# A helical minibinder against a bacterial DUF3616 domain-containing protein

Target sequence: MNDAGADTPGGRDNETTVPAETAVARRQVKLELASKEHLRHVDDPLHEDISAVAKAGNSLFLACDETATVERVVRLDDDRFGNHRSFSLGDIFDLPAGPEGEMDIEGLATDSGYLWIVGSHSLKRTKPKREKKDASDALDRMTEIEREPNRYFLGRVPLLEESPGLYAPVREAGGRRAASLKLSRRKSILIEWLHDDPHLAPFFDIPSKENGFDIEGIAVKENRVWLGLRGPVFRGHGVILELELKEKSEGVLKARRIDGERRYRKHFFDTRGLGIRDLRRDGQDMLMLIGPTMALDGHCHVLRWLDATAHATSGVVHADRVEDLFELEYGLDRDHPEGIETWREGGRTMLLVVHDAPAEHRLDKGDFALWADLVDVPPRPRG

Starting binder sequence: HQEILDEKEQKDKDLKEILDLVIEMYEDGKLTKKDYEELRRYWKAEISDVNIDIYQLKDKYFGD

Structure prediction before any mutation:
């Protein structure tokens, strides 16, 4: 097998190095988020600040980074989701900063009758305030780093089928129970397991937008959980952490040791310096949304990790197991791809792409709604 | 090692007794629902903090 590279004859295999093309949306769907009850603590309208998406039947679950809620919209027809309902995670979990504390939900996944939810597990540098008249106040604020305890959440809730295809997150359903990793105001058990990792340890005290530790993707198969890191990026390599979570006691998840003494596997990918912004299983494969790691505009791509669910070894994933399917536009200050979900229609597999800070043409403010793209997914190679 | 674990397990017990008192005060009508929910969340979060310490000690030094 030939690898691509800078050296002769070690250059990339010409048959496998065709540059990815920019995706063209086949069509768009409208997500109508017209309920105002969920906006109690947000500074921006929810439909302009979506950070995550996941599908269950005809239900689509969305989240933003400012609340501790998940938002459900339901398929109304071929191109619209509506009947918006907001669900407070504080009604299900005892969140350490309370039900109104920011969770920074950056990942959602559905599997085996559960909705899985992950906060960024990140630090944030304080922004300069626009109302300040003295520039020295702005400089002082830029020395401050904020830790929000609810951001360190990782857990799952049962999905109850209220009617065919309509799902709601609940505390208990049919022997399934809400459960999460241990989290206190000061500590996350996940961070404690990772704390001494020689690759990750230097980044836990660095803010997310400065290449610090930041989770922005989740994919799940039964008890196996993959977490995609926006940061750190290591010499052009992005990281997926893989855990196997088991309910240890009522409502408490714990990771098994799955890599010698470690409770996680580390998967490194040549992402050309881009971080992982979302993950989505597509059968045995993993789709990876990659994009800028810092608060910068730049390219976004969707990669396919072939046979990801059969892969059980930490390391760098070989380039022949990763396809660059297409590029997505990443607009200047607007139109940032943040969520992907698979979409099957008429025998065709497509990808739903949801944007943070949507461009004006994607907004319908009268309906508190945004338009998301459906793009074709190239078929899996014959194998 | 064992001494540190014993100290943490005693703290866990002590914190759970505080939580039991908060529950008892609410059942006795001595707390509003709002105050009860805030106190319950606070002390459960303190218990979680100690439980994380206990889990890490057992994992690192006692072969779990």
């Amino acid at each position: 097998m030939n690898d691509a590279g800078a050296d002769t004859p070690g250059g990339r295999d010409n048959e496998t190095t065709v540059p990815a093309e920019t995706a063209v949306a086949r069509r768009q769907v409208k997500l109508e988020l017209a309920s105002k009850e969920h906006l109690r603590h947000v500074d921006d309208p929810l439909h302009e600040d979506i950070s995550a998406v996941a599908k269950a039947g005809n239900s689509l679950f969305l989240a933003c980074d400012e609340t501790a809620t998940v938002e459900r919209v339901v398929r109304l027809d071929d191109d619209r989701f509506g009947n918006h309902r907001s669900f407070s995670l504080g009604d299900i979990f005892d969140l350490p900063a309370g039900p109104e504390g920011e969770m920074d939900i950056e990942g959602l996944a559905t599997d085996s009758g559960y909705l899985w939810i992950v906060g960024s597990h990140s630090l944030k540098r304080t922004k300069p305030k626009r109302e300040k008249k003295d520039a020295s106040d702005a400089l002082d604020r830029m020395t401050e780093i904020e830790r929000e305890p609810n951001r360190y959440f990782l857990g799952r809730v049962p999905l109850l089928e209220e009617s065919p295809g309509l799902y709601a997150p609940v505390r208990e359903a049919g022997g399934r129970r809400a459960a999460s990793l241990k989290l206190s105001r000061r500590k996350s058990i996940l961070i404690e397991w990772l704390h001494d990792d020689p690759h990750l340890a230097p980044f836990f005290d660095i803010p997310s937008k400065e290449n610090g530790f930041d989770i922005e993707g989740i994919a799940v198969k039964e008890n196996r959980v993959w977490l995609g890191l926006r940061g750190p990026v290591f010499r052009g390599h992005g990281v997926i952490l893989e855990l196997e979570l088991k309910e240890k006691s009522e409502g408490v998840l714990k990771a098994r040791r799955i890599d010698g003494e470690r409770r996680y596997r580390k998967h490194f990918f040549d992402t050309r310096g881009l971080g992982i912004r979302d993950l989505r299983r597509d059968g045995q494969d993993m789709l990876m949304l990659i994009g800028p790691t810092m608060a910068l505009d730049g390219h976004c791509h969707v990669l396919r990790w072939l046979d990801a669910t059969a892969h059980a070894t930490s390391g760098v994933v070989h380039a022949d197991r990763v396809e660059d399917l297409f590029e997505l536009e990443y607009g200047l200050d607007r139109d940032h791809p943040e969520g992907i979900e698979t979409w099957r229609e008429g025998g065709r597999t497509m990808l739903l792409v949801v944007h943070d800070a949507p461009a004006e043409h994607r907004l319908d403010k009268g309906d508190f709604a945004l338009w998301a793209d459906l793009v074709d997914v190239p078929p899996r190679p014959r194998g | 090692h064992q001494e540190i674990l014993d100290e943490k397990e005693q703290k866990d017990k002590d914190l759970k007794e505080i939580l039991d008192l908060v529950i008892e005060m609410y059942e006795d009508g001595k707390l509003t629902k709002k105050d009860y929910e805030e106190l319950r969340r606070y002390w459960k979060a303190e218990i979680s903090d100690v439980n994380i310490d206990i889990y890490q000690l057992k994992d690192k030094y006692f072969g779990d």

The site consists mostly of loops. On the target, a basic stretch from Lys182 to Lys187 lies between a loop carrying Asp94 and a region formed by the helical residues Ile189, Glu192 and Trp193, with Lys254, Arg257 and Arg263 nearby. The 64-residue binder meets this surface with its second helix. Below, residues numbered up to 64 are the binder's, and all higher numbers are the target's.

All structures and binding effects described here are predicted, not measured. Each round is compared with the baseline, the best design up to that point.

## Round 1: Q56I

With Q56I, predicted binding improves relative to the starting design. The binder's Gln56 lies against Ile189 and Glu192 of the target, and isoleucine keeps the Glu192 contact. Elsewhere, Ile52 gains packing against Ser184 and Ser188, and Asp59 pairs with Lys254, while Tyr42 loses its hold on Arg185 and Glu46 its salt bridge to Arg186. A nonpolar side chain here may seat the helix more favorably. Q56I enters the baseline.

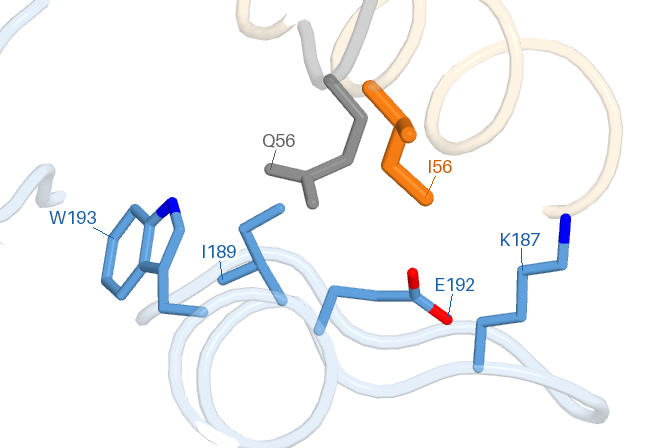
Q56I beside target Ile189 and Glu192, with the old side chain in gray, the new one in orange and target residues in blue. Dashes in these pictures mark polar contacts in a single prediction; the description keeps to bonds found in a majority of the models.

## Round 2: D49Q

When D49Q is present, the binder's hold on the target is predicted to loosen greatly. In the baseline, Asp49 hydrogen-bonds to the target's Ser184 and the backbone of Arg185, and forms salt bridges with Arg185 and Arg186. With glutamine, the binder cannot be placed reliably. A longer, neutral amide is probably a poor replacement for a compact carboxylate in so basic a loop. Asp49 stays.

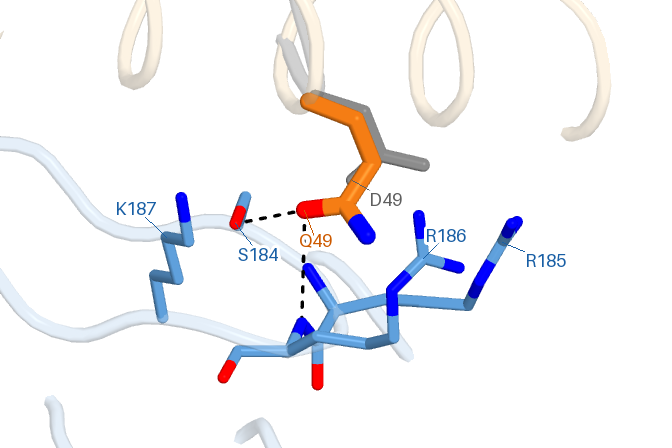
D49Q at the target loop spanning Ser184 to Lys187.

## Round 3: K44L and A45N

Once K44L and A45N are in the sequence, computed affinity is much higher. Leu44 packs against the target's Asp94, where lysine forms a salt bridge. Ala45 simply rests on Arg185, whereas Asn45 packs against both Pro96 and Arg185 and hydrogen-bonds to the backbone of each. Glu46 also regains its salt bridge to Arg186.

An amide linking two target loops is a plausible source of the gain, although neither substitution is tested alone. Both are carried forward.

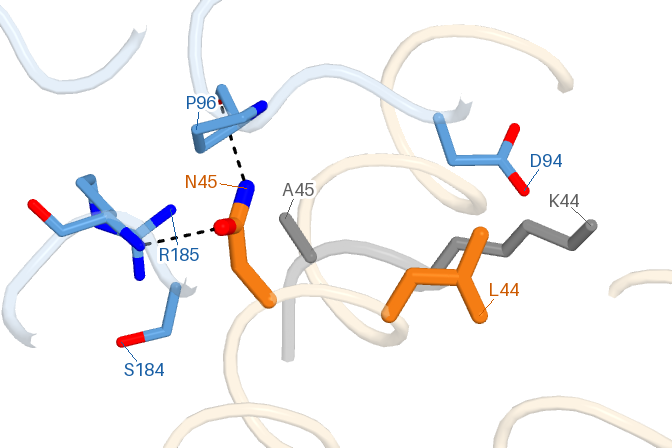
A45N and K44L with target Asp94, Pro96, Ser184 and Arg185.

## Round 4: N51G, Y55H and K60L

Modelling suggests that N51G, Y55H and K60L together have little effect on recognition of the target. Gly51 gives up most of the asparagine's contact with the target's Lys182, and Leu60 loses the lysine's salt bridge to Asp196. His55 keeps the tyrosine's packing against Ile189, Trp193 and Lys254 and adds a hydrogen bond to Trp193. Gains and losses may cancel, or each may be small. The baseline is unchanged.

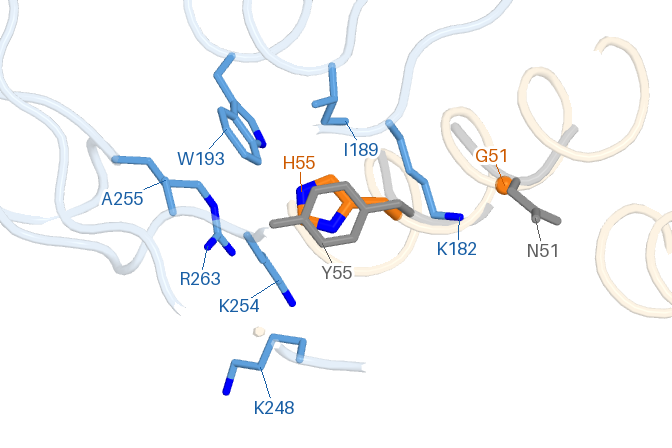
Y55H and N51G near target Lys182, Ile189, Trp193 and Lys254.

## Round 5: D28E, N51E and Y55D

Incorporating D28E, N51E and Y55D is expected to boost affinity. Asp55 leaves the tyrosine's contacts with Ile189, Trp193 and Lys254 behind and forms a salt bridge with the target's Lys182. Glu51 lies against that same lysine, as asparagine does. Position 28, in the binder's first helix, has no lasting target contact with either side chain.

Extra negative charge beside a basic loop is the likeliest explanation, though the individual contributions are unresolved. All three substitutions join the baseline.

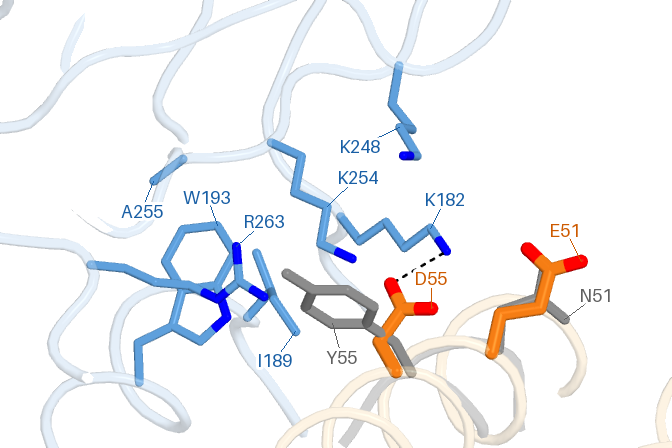
Y55D and N51E near target Lys182, Ile189, Trp193 and Lys254.

## Round 6: R40M and R41A

With R40M and R41A, predicted binding deteriorates sharply relative to the baseline. The binder's Arg40 pairs with the target's Asp94, and Arg41 lies against Gly98. Neither replacement keeps a stable contact. Removing both arginines may release this end of the helix from the target loop, but the round cannot show which matters more. Both arginines are retained.

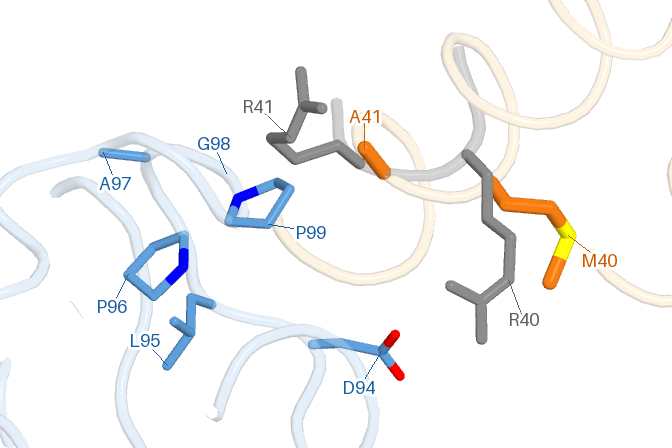
R41A and R40M facing the target loop from Asp94 to Pro99.

## Round 7: Y42W, N45S and I52Y

When Y42W, N45S and I52Y are present, the binder's modelled hold loosens greatly. No reliable bound arrangement emerges, so only the baseline contacts offer clues. There, Tyr42 just grazes the target's Arg185, Asn45 links the backbones of Pro96 and Arg185, and Ile52 nestles among Lys182, Leu183, Lys187 and Ile189.

Serine may be too short to span the loops, and tyrosine too bulky for the space around position 52. An effect of the tryptophan cannot be excluded. None of the three is kept.

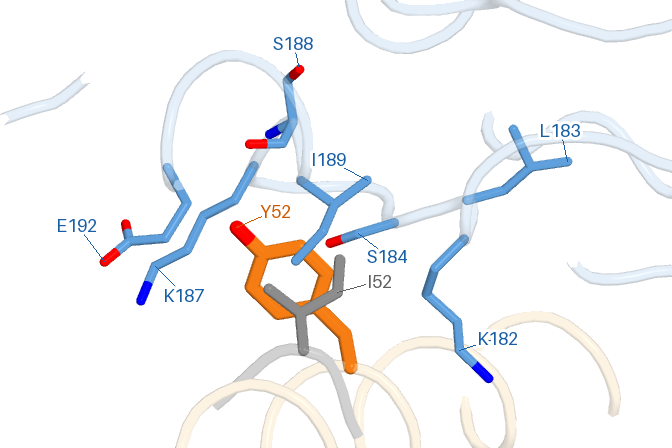
I52Y among target Lys182, Leu183, Lys187 and Ile189.

## Round 8: R41H and S48Y

Modelling suggests that R41H with S48Y hinders recognition of the target. His41 exchanges the arginine's contact with Gly98 for packing and a backbone hydrogen bond at the target's Pro96, while Asn45 loses its own bond to that backbone. Ser48 fits against Ser184, but Tyr48 only brushes Asp94, Leu183 and Ser184. Histidine may compete with Asn45, or the large tyrosine ring may fit poorly. The baseline stands.

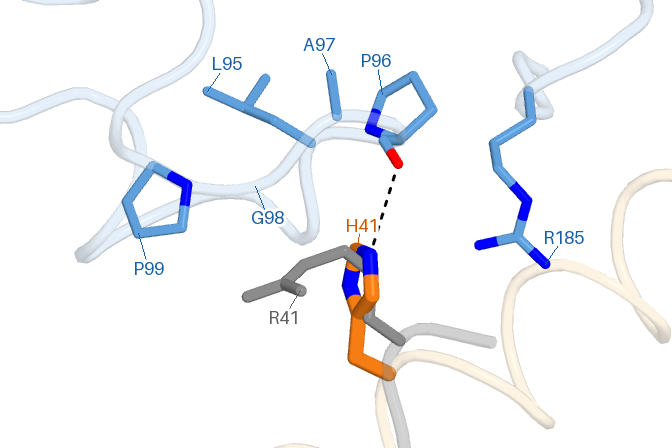
R41H with target Pro96, Gly98 and Arg185.

## Round 9: D59M and K60R

Incorporating D59M and K60R is expected to leave affinity about the same. Met59 loses the aspartate's salt bridges to the target's Arg257 and Arg263, but packs against Trp193 and Arg263 and preserves the backbone hydrogen bond to Arg257. Arg60 makes only glancing contacts in place of the lysine's salt bridge to Asp196. New packing may compensate for the lost ion pairs. Neither substitution is adopted.

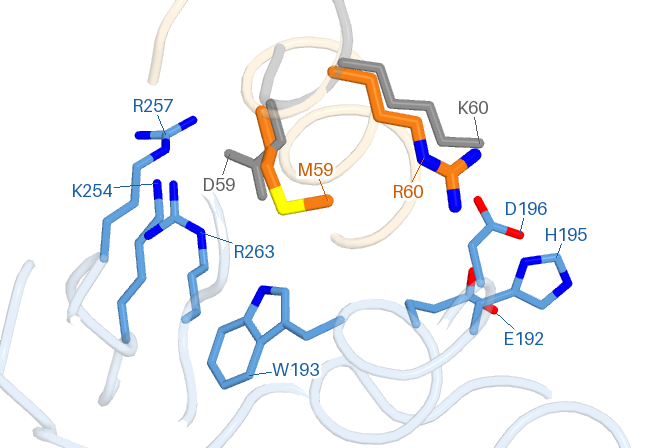
D59M and K60R near target Trp193, Asp196, Arg257 and Arg263.

## Round 10: R40K, E51D and D59E

With R40K, E51D and D59E, predicted binding remains close to that of the baseline. Lys40 scarcely reaches the target's Asp94, the arginine's salt-bridge partner, while Asp51 maintains the packing against Lys182. Glu59 keeps the salt bridge to Arg263, pairs with Lys254 in place of Arg257 and hydrogen-bonds to Trp193. Every substitution preserves charge, which may explain why the rearrangement is tolerated. The baseline is kept.

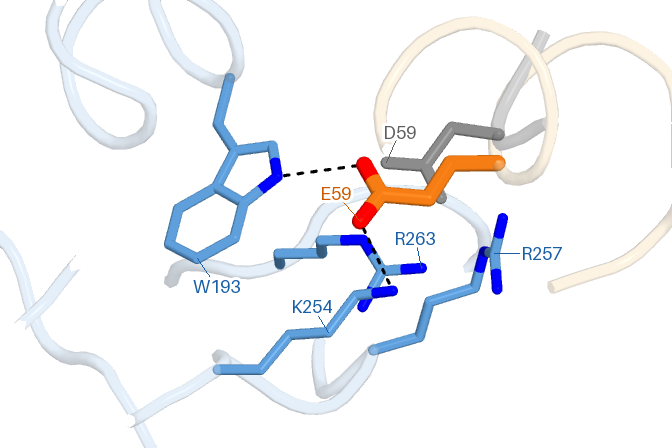
D59E among target Trp193, Lys254, Arg257 and Arg263.

## Round 11: L44I and L57F

Once L44I and L57F are in the sequence, computed affinity is essentially unchanged. Ile44 rests against the target's Asp94 just as leucine does, and neither side chain at position 57 engages the target consistently. Asp59 loses its backbone hydrogen bond to Arg257 at no evident cost. Either aliphatic isomer appears adequate at position 44, and the pair is not carried forward.

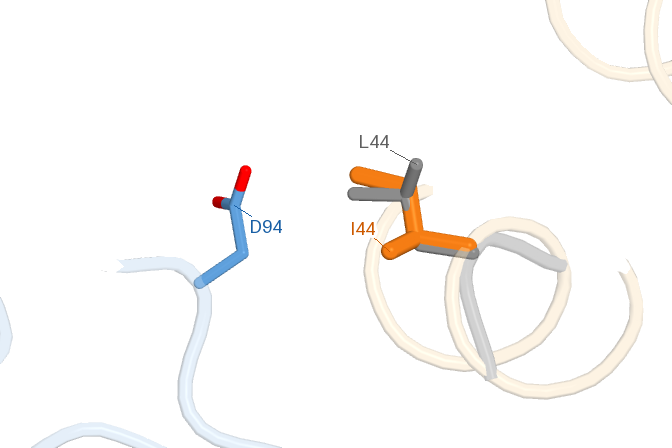
L44I beside target Asp94.

## Round 12: L21K and R40K

When L21K and R40K are present, the binder's hold is predicted to stay much as it is. Position 21, in the first helix, has no persistent target contact before or after. Lys40 again gives up the salt bridge to the target's Asp94. That particular ion pair therefore seems dispensable, at least while position 40 stays positive and Arg41 remains. The baseline does not change.

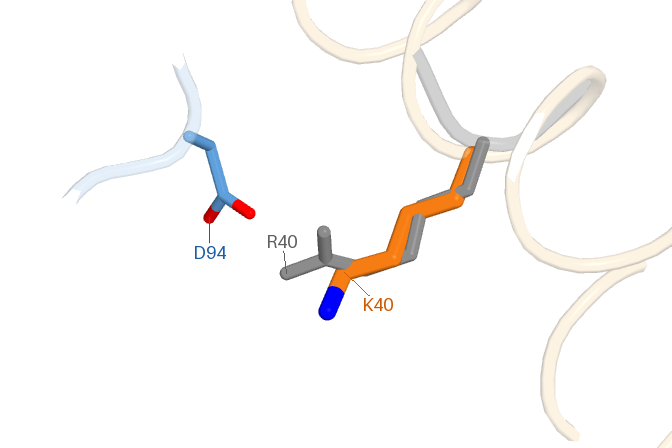
R40K beside target Asp94.

## Round 13: R41L, L44Y and D49S

Once R41L, L44Y and D49S are in the sequence, predicted affinity is lower. Leu41 lies against the target's Pro96 instead of Gly98, and Tyr44 preserves the packing against Asp94. Ser49 makes only faint contacts, losing the aspartate's hydrogen bond to Ser184 and its salt bridges to Arg186 and Lys187. A penalty for losing this carboxylate would agree with round 2, although the other substitutions may contribute. The set is not adopted.

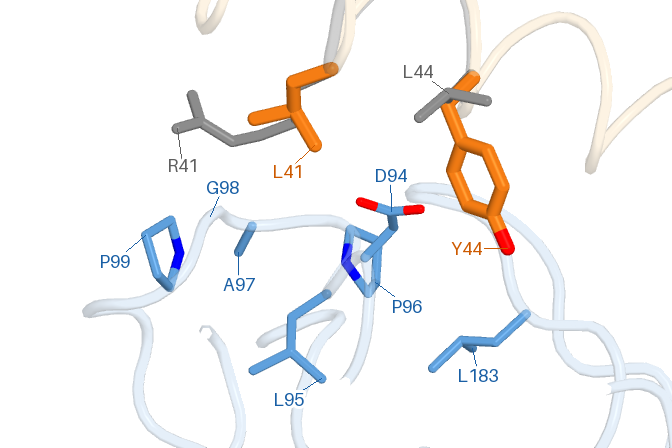
R41L and L44Y with target Asp94, Pro96, Gly98 and Leu183.

## The best design and what the target favors

The design from round 5 ranks highest, with predicted binding far better than that of the starting sequence. It carries D28E, K44L, A45N, N51E, Y55D and Q56I.

Final binder sequence: HQEILDEKEQKDKDLKEILDLVIEMYEEGKLTKKDYEELRRYWLNEISDVEIDIDILKDKYFGD

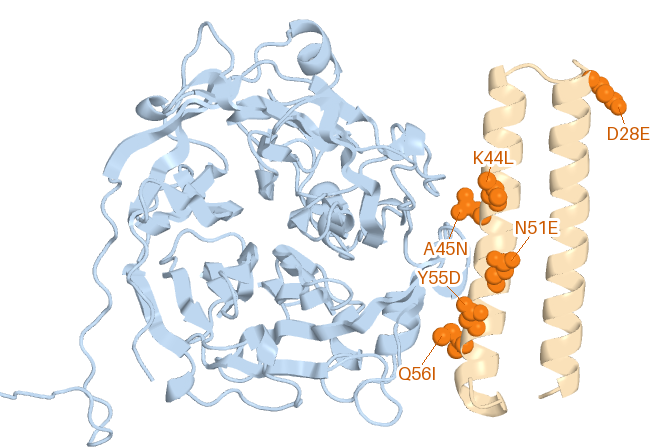
The final complex, with the target in pale blue, the binder in pale orange and side chains that differ from the start as orange spheres.

The predictions favor a helix that presents acidic side chains to the target's basic loop. The clearest case is the binder's Asp49, which engages Ser184, Arg186 and Lys187, with Glu46, Glu51, Asp53 and Asp55 around it. Isoleucine is preferred to glutamine at position 56, against the target's helix. Evidence from combined substitutions also supports Asn45 bridging two loop backbones, an aliphatic residue at 44, a small one at 48, isoleucine at 52, and a positive residue at 40 beside Arg41. Binder positions 59 and 60 appear more permissive.

The predictions argue most directly against neutralizing Asp49. They also disfavor every tested combination that replaces Arg41, shortens Asn45 or puts a bulky aromatic ring at binder position 48 or 52.